Nanobody design against a DUF6933 domain-containing protein from Algoriphagus

Target sequence: MTLSLYSSKKLLPHLGKKFVSENPEVDPNSVHPIYCWYADVYFLNRAKYLIICNEVSRFSLCLGPYKVDPKANFMNHFKKVLEEKLKEILPDYMDYFKSINGYGRLTQTHRGAMANLSRLKIDLDYSKSYYLAFENRQLDLPLDFEDQAETFTTRNGEKGYFRPAENFVRRWNDFKSEQMG

Starting nanobody, numbered sequentially along the chain like the target: QVQLVESGGGSVQAGGSLRLSCAASGRTSSLVAMAWFRQAPGKERENVAVILLGLRKTYYAESVKGRFTISRDNAKNTVYLQMNSLKPEDTAVYYCAAGDPSSRAGVGPEDVAYWGQGTQVTVSS

Backbone model:
Amino acid sequence: MTLSLYSSKKLLPHLGKKFVSENPEVDPNSVHPIYCWYADVYFLNRAKYLIICNEVSRFSLCLGPYKVDPKANFMNHFKKVLEEKLKEILPDYMDYFKSINGYGRLTQTHRGAMANLSRLKIDLDYSKSYYLAFENRQLDLPLDFEDQAETFTTRNGEKGYFRPAENFVRRWNDFKSEQMG
Amino acid sequence: QVQLVESGGGSVQAGGSLRLSCAASGRTSSLVAMAWFRQAPGKERENVAVILLGLRKTYYAESVKGRFTISRDNAKNTVYLQMNSLKPEDTAVYYCAAGDPSSRAGVGPEDVAYWGQGTQVTVSS
Repeated sequence: MTLSLYSSKKLLPHLGKKFVSENPEVDPNSVHPIYCWYADVYFLNRAKYLIICNEVSRFSLCLGPYKVDPKANFMNHFKKVLEEKLKEILPDYMDYFKSINGYGRLTQTHRGAMANLSRLKIDLDYSKSYYLAFENRQLDLPLDFEDQAETFTTRNGEKGYFRPAENFVRRWNDFKSEQMG
Repeated sequence: QVQLVESGGGSVQAGGSLRLSCAASGRTSSLVAMAWFRQAPGKERENVAVILLGLRKTYYAESVKGRFTISRDNAKNTVYLQMNSLKPEDTAVYYCAAGDPSSRAGVGPEDVAYWGQGTQVTVSS
């Protein structure tokens, strides 16, 4: 499997030309959606943070702070952070990573994943203002990110009652069952 | 457009309780936050409680913390302000407020996208 990342237009200059040259474009139909991730940039206190959303589960990560743009080997860094996070939620997380034999770049956006990231950015902006005004503290990323990203959301009545991490586990188990089948 | 309609205001003795309601109608799916503001005579309108609709996180002004509770119903179109242990200094017109993605993510009245008409709360000693 190719671990594949889409970068928003706003994020791409901060990943730089090495991201493009190191990570060949992948055919979306050749990669299972559970290995497809969609990234955008969030700016806070003169630092850059990357917020990255899984295509099928909406499970999301926050990377940073970056005061200097991450240039080389970004996908190795992303994979390392992803491994740390999946270890917390997925008993067989090593099987996810054992299947990765390369990195790829997605060039087509995903409306649902990017909409989720846009909503998270708005929620972070509100939390920043309210933490400062009402609790006399600053928003602290990446630490505060999980509280923001792991809320129950309603998309429709059949799919709205889940946490994104739980949905990642469910979709991973479905994928594993398809591979055995 | 979004319309906000408050109810539940009235008069109460100090130490008493009131529950305010705010019903939202119209394009409510775009809302990201709902809040209660209040304005006492001769004072500026102040934000007293906020709920972030997606996160269901709540925030309170120090003057009401522990006494007031903002909440929403399962239908997601109504928010409440439960006001307990009321004091004469809580006397004000209470306004429901809402923000959407086009408004600033701020705490002041200038950052609000939509206002209700207000409901009077009077706390006598």

All structures and changes in binding described here were predicted by a model, and none was measured.

Trial 1. Changing glycine 99 to phenylalanine in the nanobody's CDR3 made a far better predicted binder. The glycine had only grazed the target's Tyr126, whereas the new ring packed against it, plausibly giving that helical tyrosine an aromatic partner. The pose also shifted: CDR2 gained contacts with target Ser127 and Ala149, while the binder's Ser103 and Gly106 lost hydrogen bonds to target Tyr126 and Tyr130. This variant became the working design.

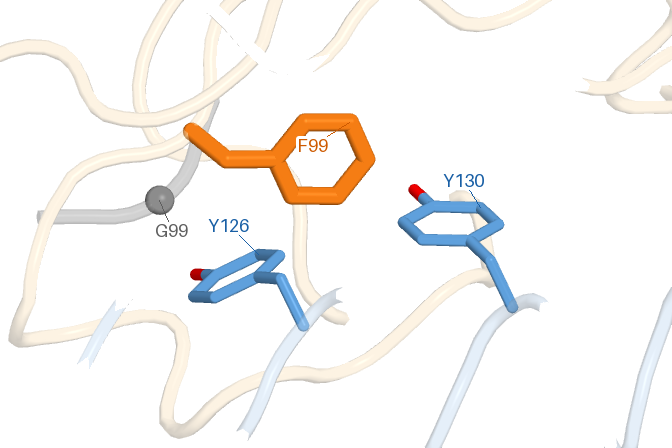
Glycine 99 to phenylalanine near target Tyr126 and Tyr130, with the old side chain in gray, the new one in orange and target residues in blue. In every panel, a dashed line is a polar contact in that particular model; the description keeps to bonds found in a majority of the models.

Trial 2. With tyrosine 59 to arginine in CDR2, the modelled interface deteriorated sharply. The tyrosine had hydrogen-bonded to target Ser127 and lain against Tyr130, Tyr131, Phe134 and Glu135. With arginine, the model could not place the nanobody with confidence. A flexible, charged side chain was probably a poor substitute for a ring on this largely aromatic patch.

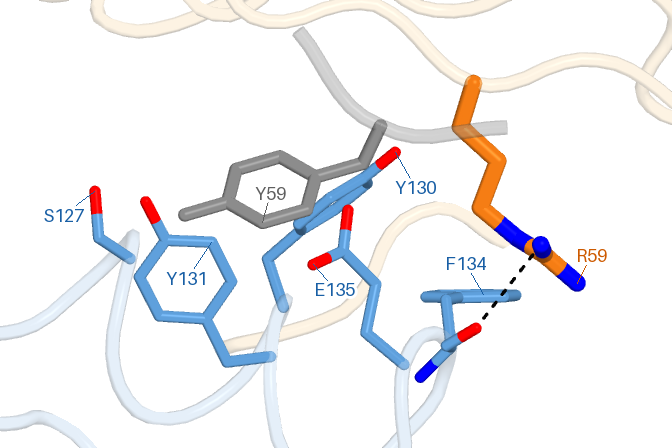
Tyrosine 59 to arginine, with target Ser127, Tyr130, Tyr131, Phe134 and Glu135.

Trial 3. Alanine 105 to arginine, in CDR3, ranked lower than the working design. The arginine kept the packing against target Asp125 and Tyr126 and the backbone hydrogen bond to Ser129, and it added a salt bridge with Asp125. However, its backbone hydrogen bond to Tyr126 disappeared, as did the contact between that tyrosine and the binder's Ala33. The longer side chain may have disturbed the fit by more than the charge pair could repay.

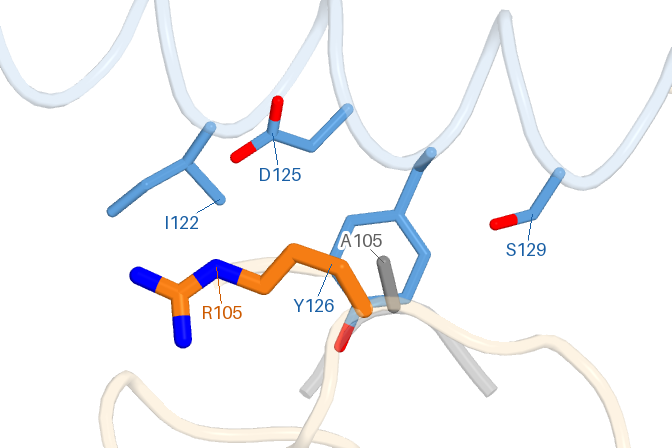
Alanine 105 to arginine, with target Ile122, Asp125, Tyr126 and Ser129.

Trial 4. Leucine 31 to phenylalanine in CDR1, together with tyrosine 59 to arginine, left the nanobody much less likely to bind, by the model. Leu31 had made a backbone hydrogen bond to target Arg119, and Tyr59 had covered the aromatic patch, but no reliable pose emerged for the variant. The arginine had done the same alone, so this trial said little about position 31.

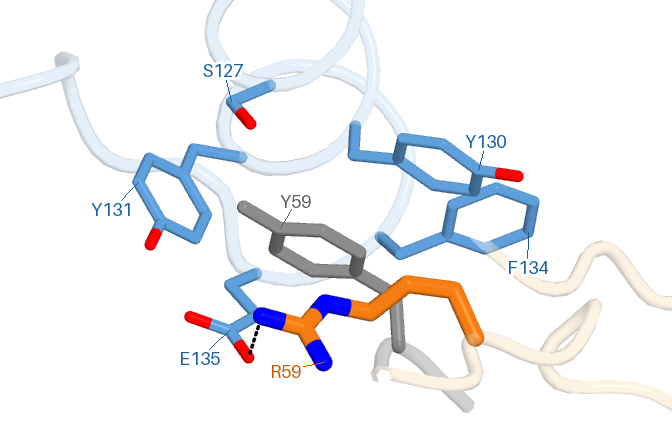
Tyrosine 59 to arginine in the double variant, with target Ser127, Tyr130, Tyr131, Phe134 and Glu135.

Trial 5. Replacement of CDR3's aspartate 100 to proline gave a poorer predicted binder. The backbone hydrogen bond from this position to target Tyr126 survived, and the binder's Ser102 added another. Elsewhere, the binder's Val32, Ala33 and Gly54 lost their contacts with target Arg119, Tyr126 and Ala149, respectively. Proline restricts the backbone, and a stiffer CDR3 may have changed how the other loops sat.

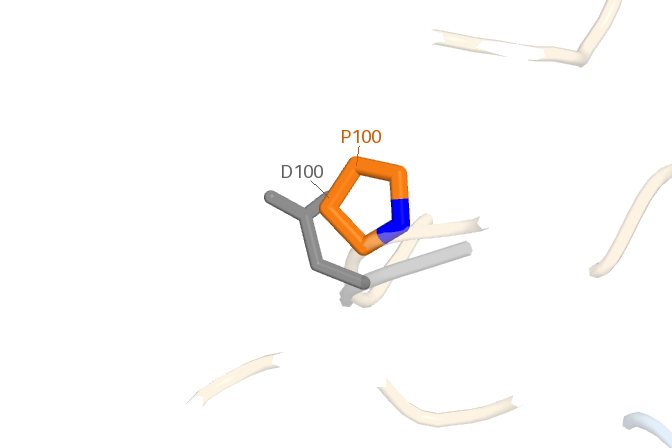
Aspartate 100 to proline, with no target residue close enough to be drawn.

Trial 6. Valine 50 to leucine, in CDR2, left the ranking essentially unchanged. Valine had touched target Tyr130 and Phe134, while leucine touched only Phe134. The binder's Val107 gained a contact with Phe134 as its framework Asn47 lost one, and contacts with target Arg119 and Tyr131 also dropped away. The site seemed to accept either aliphatic side chain, and the working design kept valine.

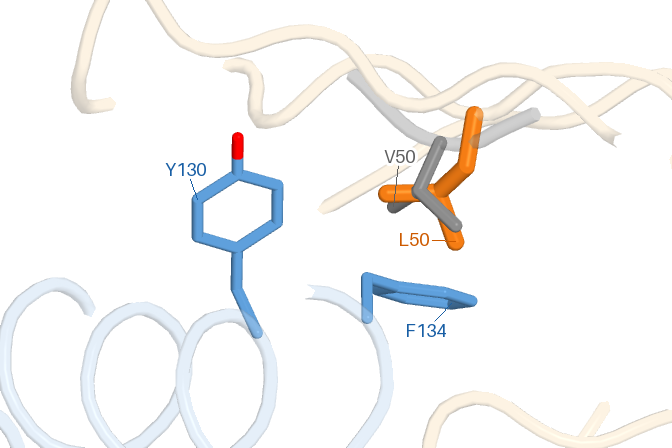
Valine 50 to leucine, with target Tyr130 and Phe134.

Trial 7. The modelled interface deteriorated on changing serine 29 to leucine in CDR1. Serine had brushed target Arg119, and leucine found no lasting partner. In CDR2, Lys57 gained a salt bridge with target Asp147, but Val50, Leu52 and Gly54 lost contacts with target Phe134, Ser127 and Ala149. The added hydrophobic bulk had nothing to pack against, although the contacts did not reveal why another loop was affected.

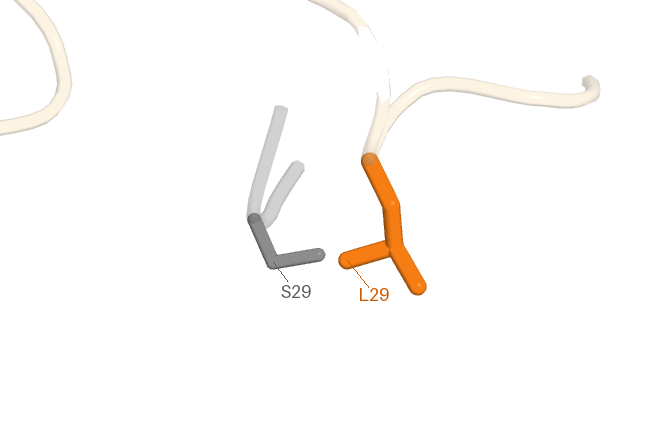
Serine 29 to leucine, with no target residue near enough to be shown.

Trial 8. Glycine 54 to valine, in CDR2, made the nanobody less likely to bind, by the model. The glycine's backbone had hydrogen-bonded to the backbone of target Ala149. Valine gave up that bond and rested against target Arg119 and Asp123. A nonpolar side chain between these charged residues probably offered too little in exchange.

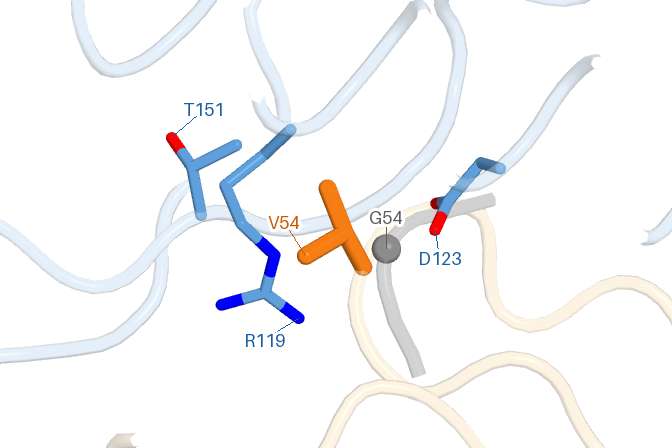
Glycine 54 to valine, with target Arg119, Asp123 and Thr151.

Trial 9. Two CDR2 replacements, leucine 52 to glutamate and arginine 56 to tyrosine, together ranked far lower. Leu52 had packed against target Tyr126, Ser127 and Tyr130. Arg56 had touched target Ala149 and formed a salt bridge with Glu150, though it also lay near the like-charged Arg163. The model found no convincing pose for the variant. Burying a carboxylate among aromatic rings and removing a salt bridge could each have been costly, and the trial did not separate them.

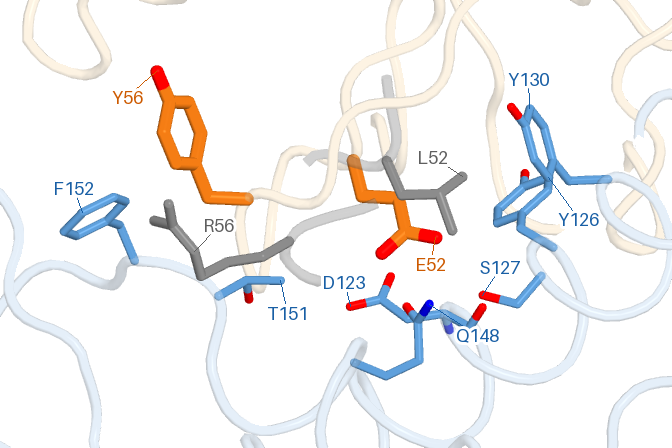
Leucine 52 to glutamate and arginine 56 to tyrosine, with target residues including Tyr126, Ser127, Tyr130 and Gln148.

Trial 10. Glycine 106 to phenylalanine in CDR3 produced a much poorer predicted binder. The glycine had been in only marginal contact with target Tyr126 and Tyr130, and the new ring did pack against Tyr126. However, the binder's Leu31 lost its hydrogen bond to target Arg119, and its Ala33 and Asn47 came away from target Tyr126 and Phe134. Unlike position 99, this position seemed to have no room for a ring without displacing the rest of the interface.

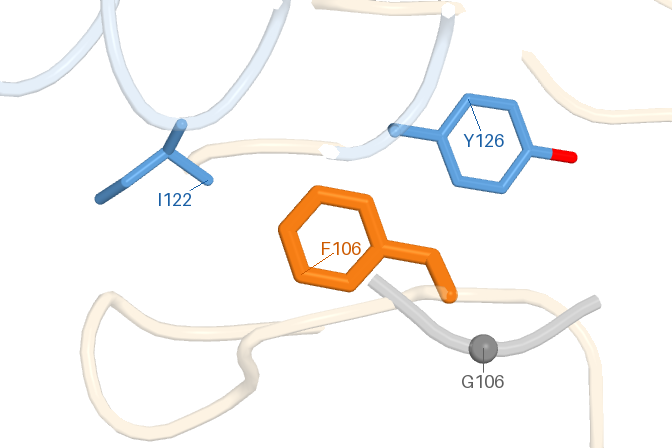
Glycine 106 to phenylalanine, with target Ile122 and Tyr126.

Trial 11. After the change of lysine 57 to aspartate in CDR2, the modelled interface deteriorated markedly. Lysine had hydrogen-bonded to target Tyr131 and formed a salt bridge with Glu146. Aspartate managed only a hydrogen bond to target Gln148, and the binder's Gly54 and Arg56 both lost touch with target Ala149. The likely cause was a short, negative side chain facing an acidic stretch of the target.

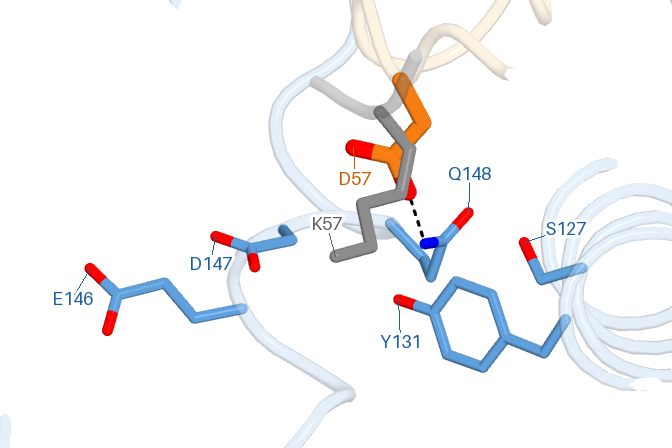
Lysine 57 to aspartate, with target Ser127, Tyr131, Glu146, Asp147 and Gln148.

Trial 12. Combining glycine 54 to serine with alanine 105 to arginine made the nanobody far less likely to bind, by the model. Ser54 touched target Arg119 but lacked the backbone bond to Ala149. Arg105 again lost the backbone bond to target Tyr126, this time without forming a salt bridge. CDR2 picked up contacts with target Thr151 and Asp147, while CDR1 lost its hold on Arg119 and Tyr126. The drop exceeded that of Arg105 alone, suggesting that the serine added a cost in this combination.

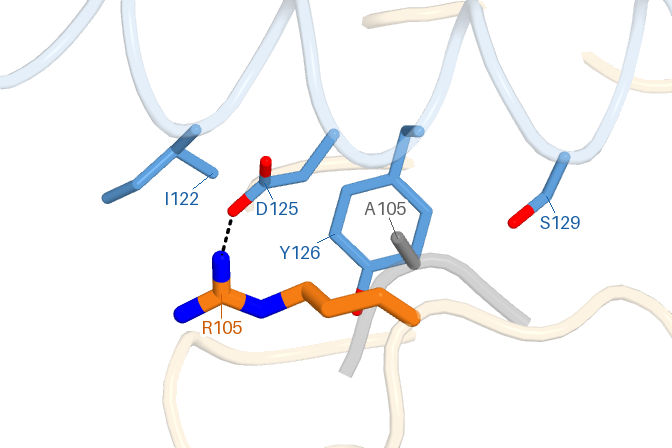
Alanine 105 to arginine in the double variant, with target Ile122, Asp125, Tyr126 and Ser129.

Trial 13. Glycine 54 to arginine, paired with proline 109 to alanine in CDR3, ranked higher. Like valine and serine, Arg54 gave up the bond to target Ala149 and lay against Arg119, but it also formed a salt bridge with target Asp123. The binder's Val32, Leu52 and Arg56 lost some packing. Position 109 had no stable target contact before or after. The salt bridge was thus the more visible explanation, but neither replacement was tested alone, and removing a proline could have altered CDR3. Both were carried into the working design.

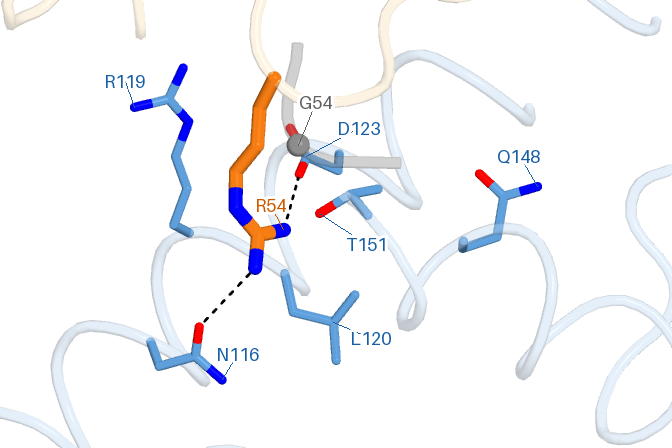
Glycine 54 to arginine, with target residues including Arg119, Asp123, Gln148 and Thr151.

Trial 14. Leucine 52 to valine and leucine 55 to methionine, both in CDR2, yielded a poorer predicted binder. Val52 still touched target Tyr126 and Tyr130. Met55 left target Asp123, kept Gln148 and spread over Ser127, Tyr130, Tyr131 and Asp147. The pose shifted, and the binder's Ser29 and Lys57 gained contacts while its Val32, Asn47 and Val50 lost packing on target Ile122, Phe134 and Tyr130. The methionine's wider reach did not add up to a better fit, though the loss could not be assigned to either replacement.

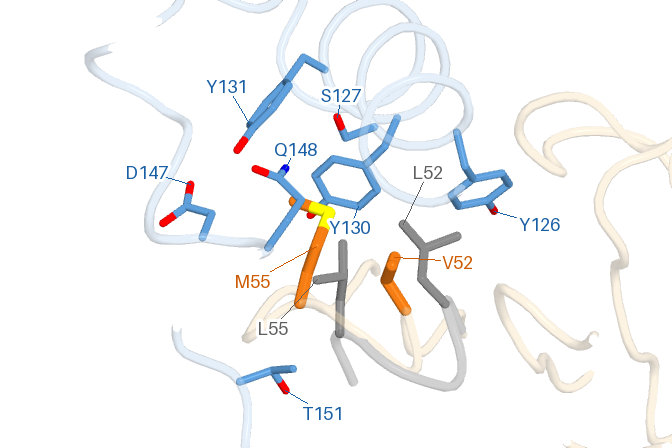
Leucine 52 to valine and leucine 55 to methionine, with target residues including Tyr126, Tyr130, Tyr131 and Gln148.

Trial 15. With alanine 105 to proline, the modelled interface held roughly steady. Proline kept the packing on target Asp125 and Tyr126 but, having no amide hydrogen, lost the backbone bond to Ser129. The binder's Ala33 gained a contact with target Tyr130. Set beside the arginine result, this suggested that compactness mattered more here than that hydrogen bond. Alanine stayed in the working design.

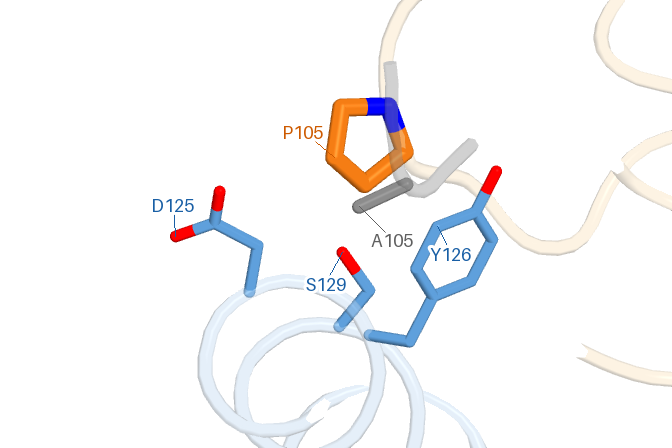
Alanine 105 to proline, with target Asp125, Tyr126 and Ser129.

Trial 16. Leucine 31 to phenylalanine, now on its own, ranked about level with the working design. The backbone hydrogen bond to target Arg119 disappeared, and the ring made no persistent contact. That bond therefore appeared dispensable, and the result supported Arg59 as the cause of the drop in trial 4. Leucine was retained.

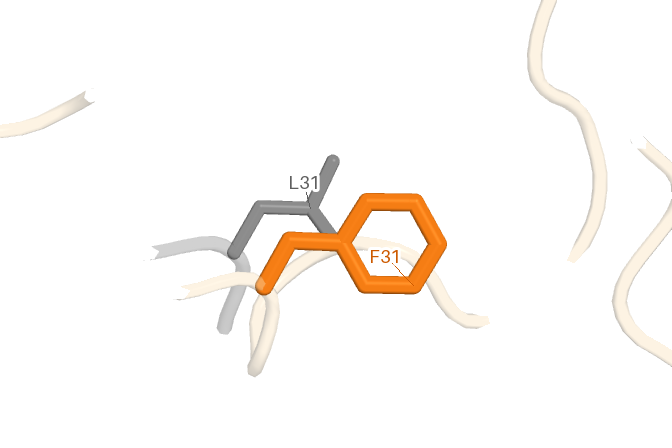
Leucine 31 to phenylalanine, with no target residue within drawing range.

Trial 17. On changing alanine 33 to methionine in CDR1, the modelled interface improved. Alanine had scarcely reached target Tyr126, whereas methionine packed against it, probably because its long, flexible side chain could fill the space beside the ring. The binder's Ser29 gained a backbone hydrogen bond to target Arg119, and its Arg54 gained packing on target Thr151 and Phe152. Some contacts with target Ile122, Asp123 and Phe134 were lost. The working design took on Met33.

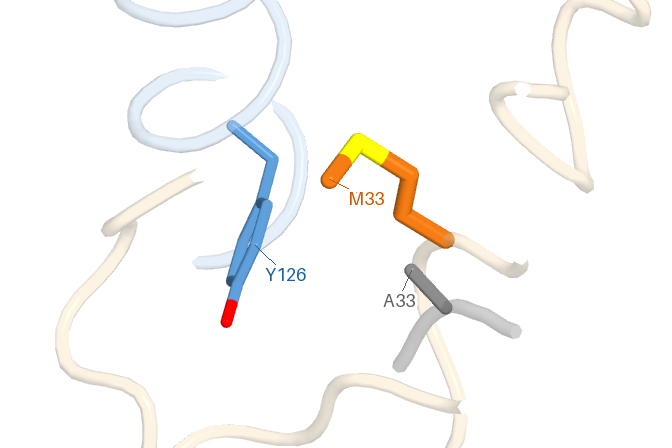
Alanine 33 to methionine, with target Tyr126.

Trial 18. Tyrosine 59 to asparagine, together with glycine 106 to leucine, gave a far poorer predicted binder. Tyr59 had been resting on target Phe134; asparagine kept that contact, hydrogen-bonded to the backbone of Phe134 and also touched Tyr130. Leu106, like the glycine, hardly met target Tyr126, while the binder's Met33 and Val107 lost their packing on target Tyr126 and Ser129. These losses recalled the crowding inferred for Phe106, but removing the ring at position 59 may also have contributed.

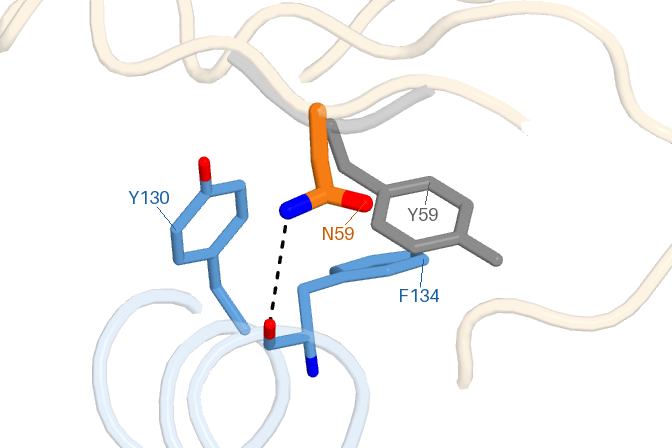
Tyrosine 59 to asparagine, with target Tyr130 and Phe134.

The best design overall came from trial 17 and carried Met33, Arg54, Phe99 and Ala109. It ranked far higher than the starting nanobody, and the model was confident in its interface.

Final sequence: QVQLVESGGGSVQAGGSLRLSCAASGRTSSLVMMAWFRQAPGKERENVAVILLRLRKTYYAESVKGRFTISRDNAKNTVYLQMNSLKPEDTAVYYCAAFDPSSRAGVGAEDVAYWGQGTQVTVSS

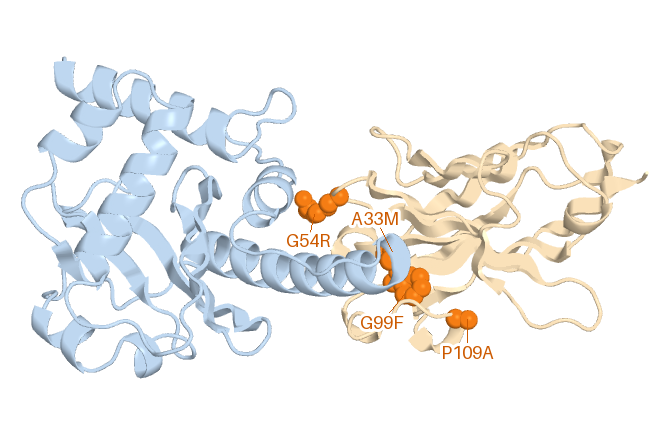
The whole final complex, with the target in pale blue, the binder in pale orange and the side chains that differ from the start as orange spheres.

The predictions favored a binder that enclosed the target's helical Tyr126 and covered Tyr130 and Phe134 further along. The clearest gains came from phenylalanine at binder position 99 and methionine at 33, each turning a marginal contact with Tyr126 into packing. Aliphatic side chains at 32, 50, 52 and 107 and tyrosine at 59 completed this cover. At the acidic margins, the predictions favored positive binder residues: lysine at 57, which paired with target Glu135 in the final model, and probably arginine at 54, which paired with target Asp123 despite lying near Arg119.

The model also favored a compact residue at binder position 105, either alanine or proline, along with glycine at 106 and aspartate over proline at 100. The replacements to avoid, by these predictions, were arginine at 59 or 105, a negative charge at 57, bulk at 106, leucine at 29 and valine at 54, with glutamate at 52 also suspect. A new salt bridge or ring contact was not enough when it came at the expense of the surrounding fit on target Tyr126.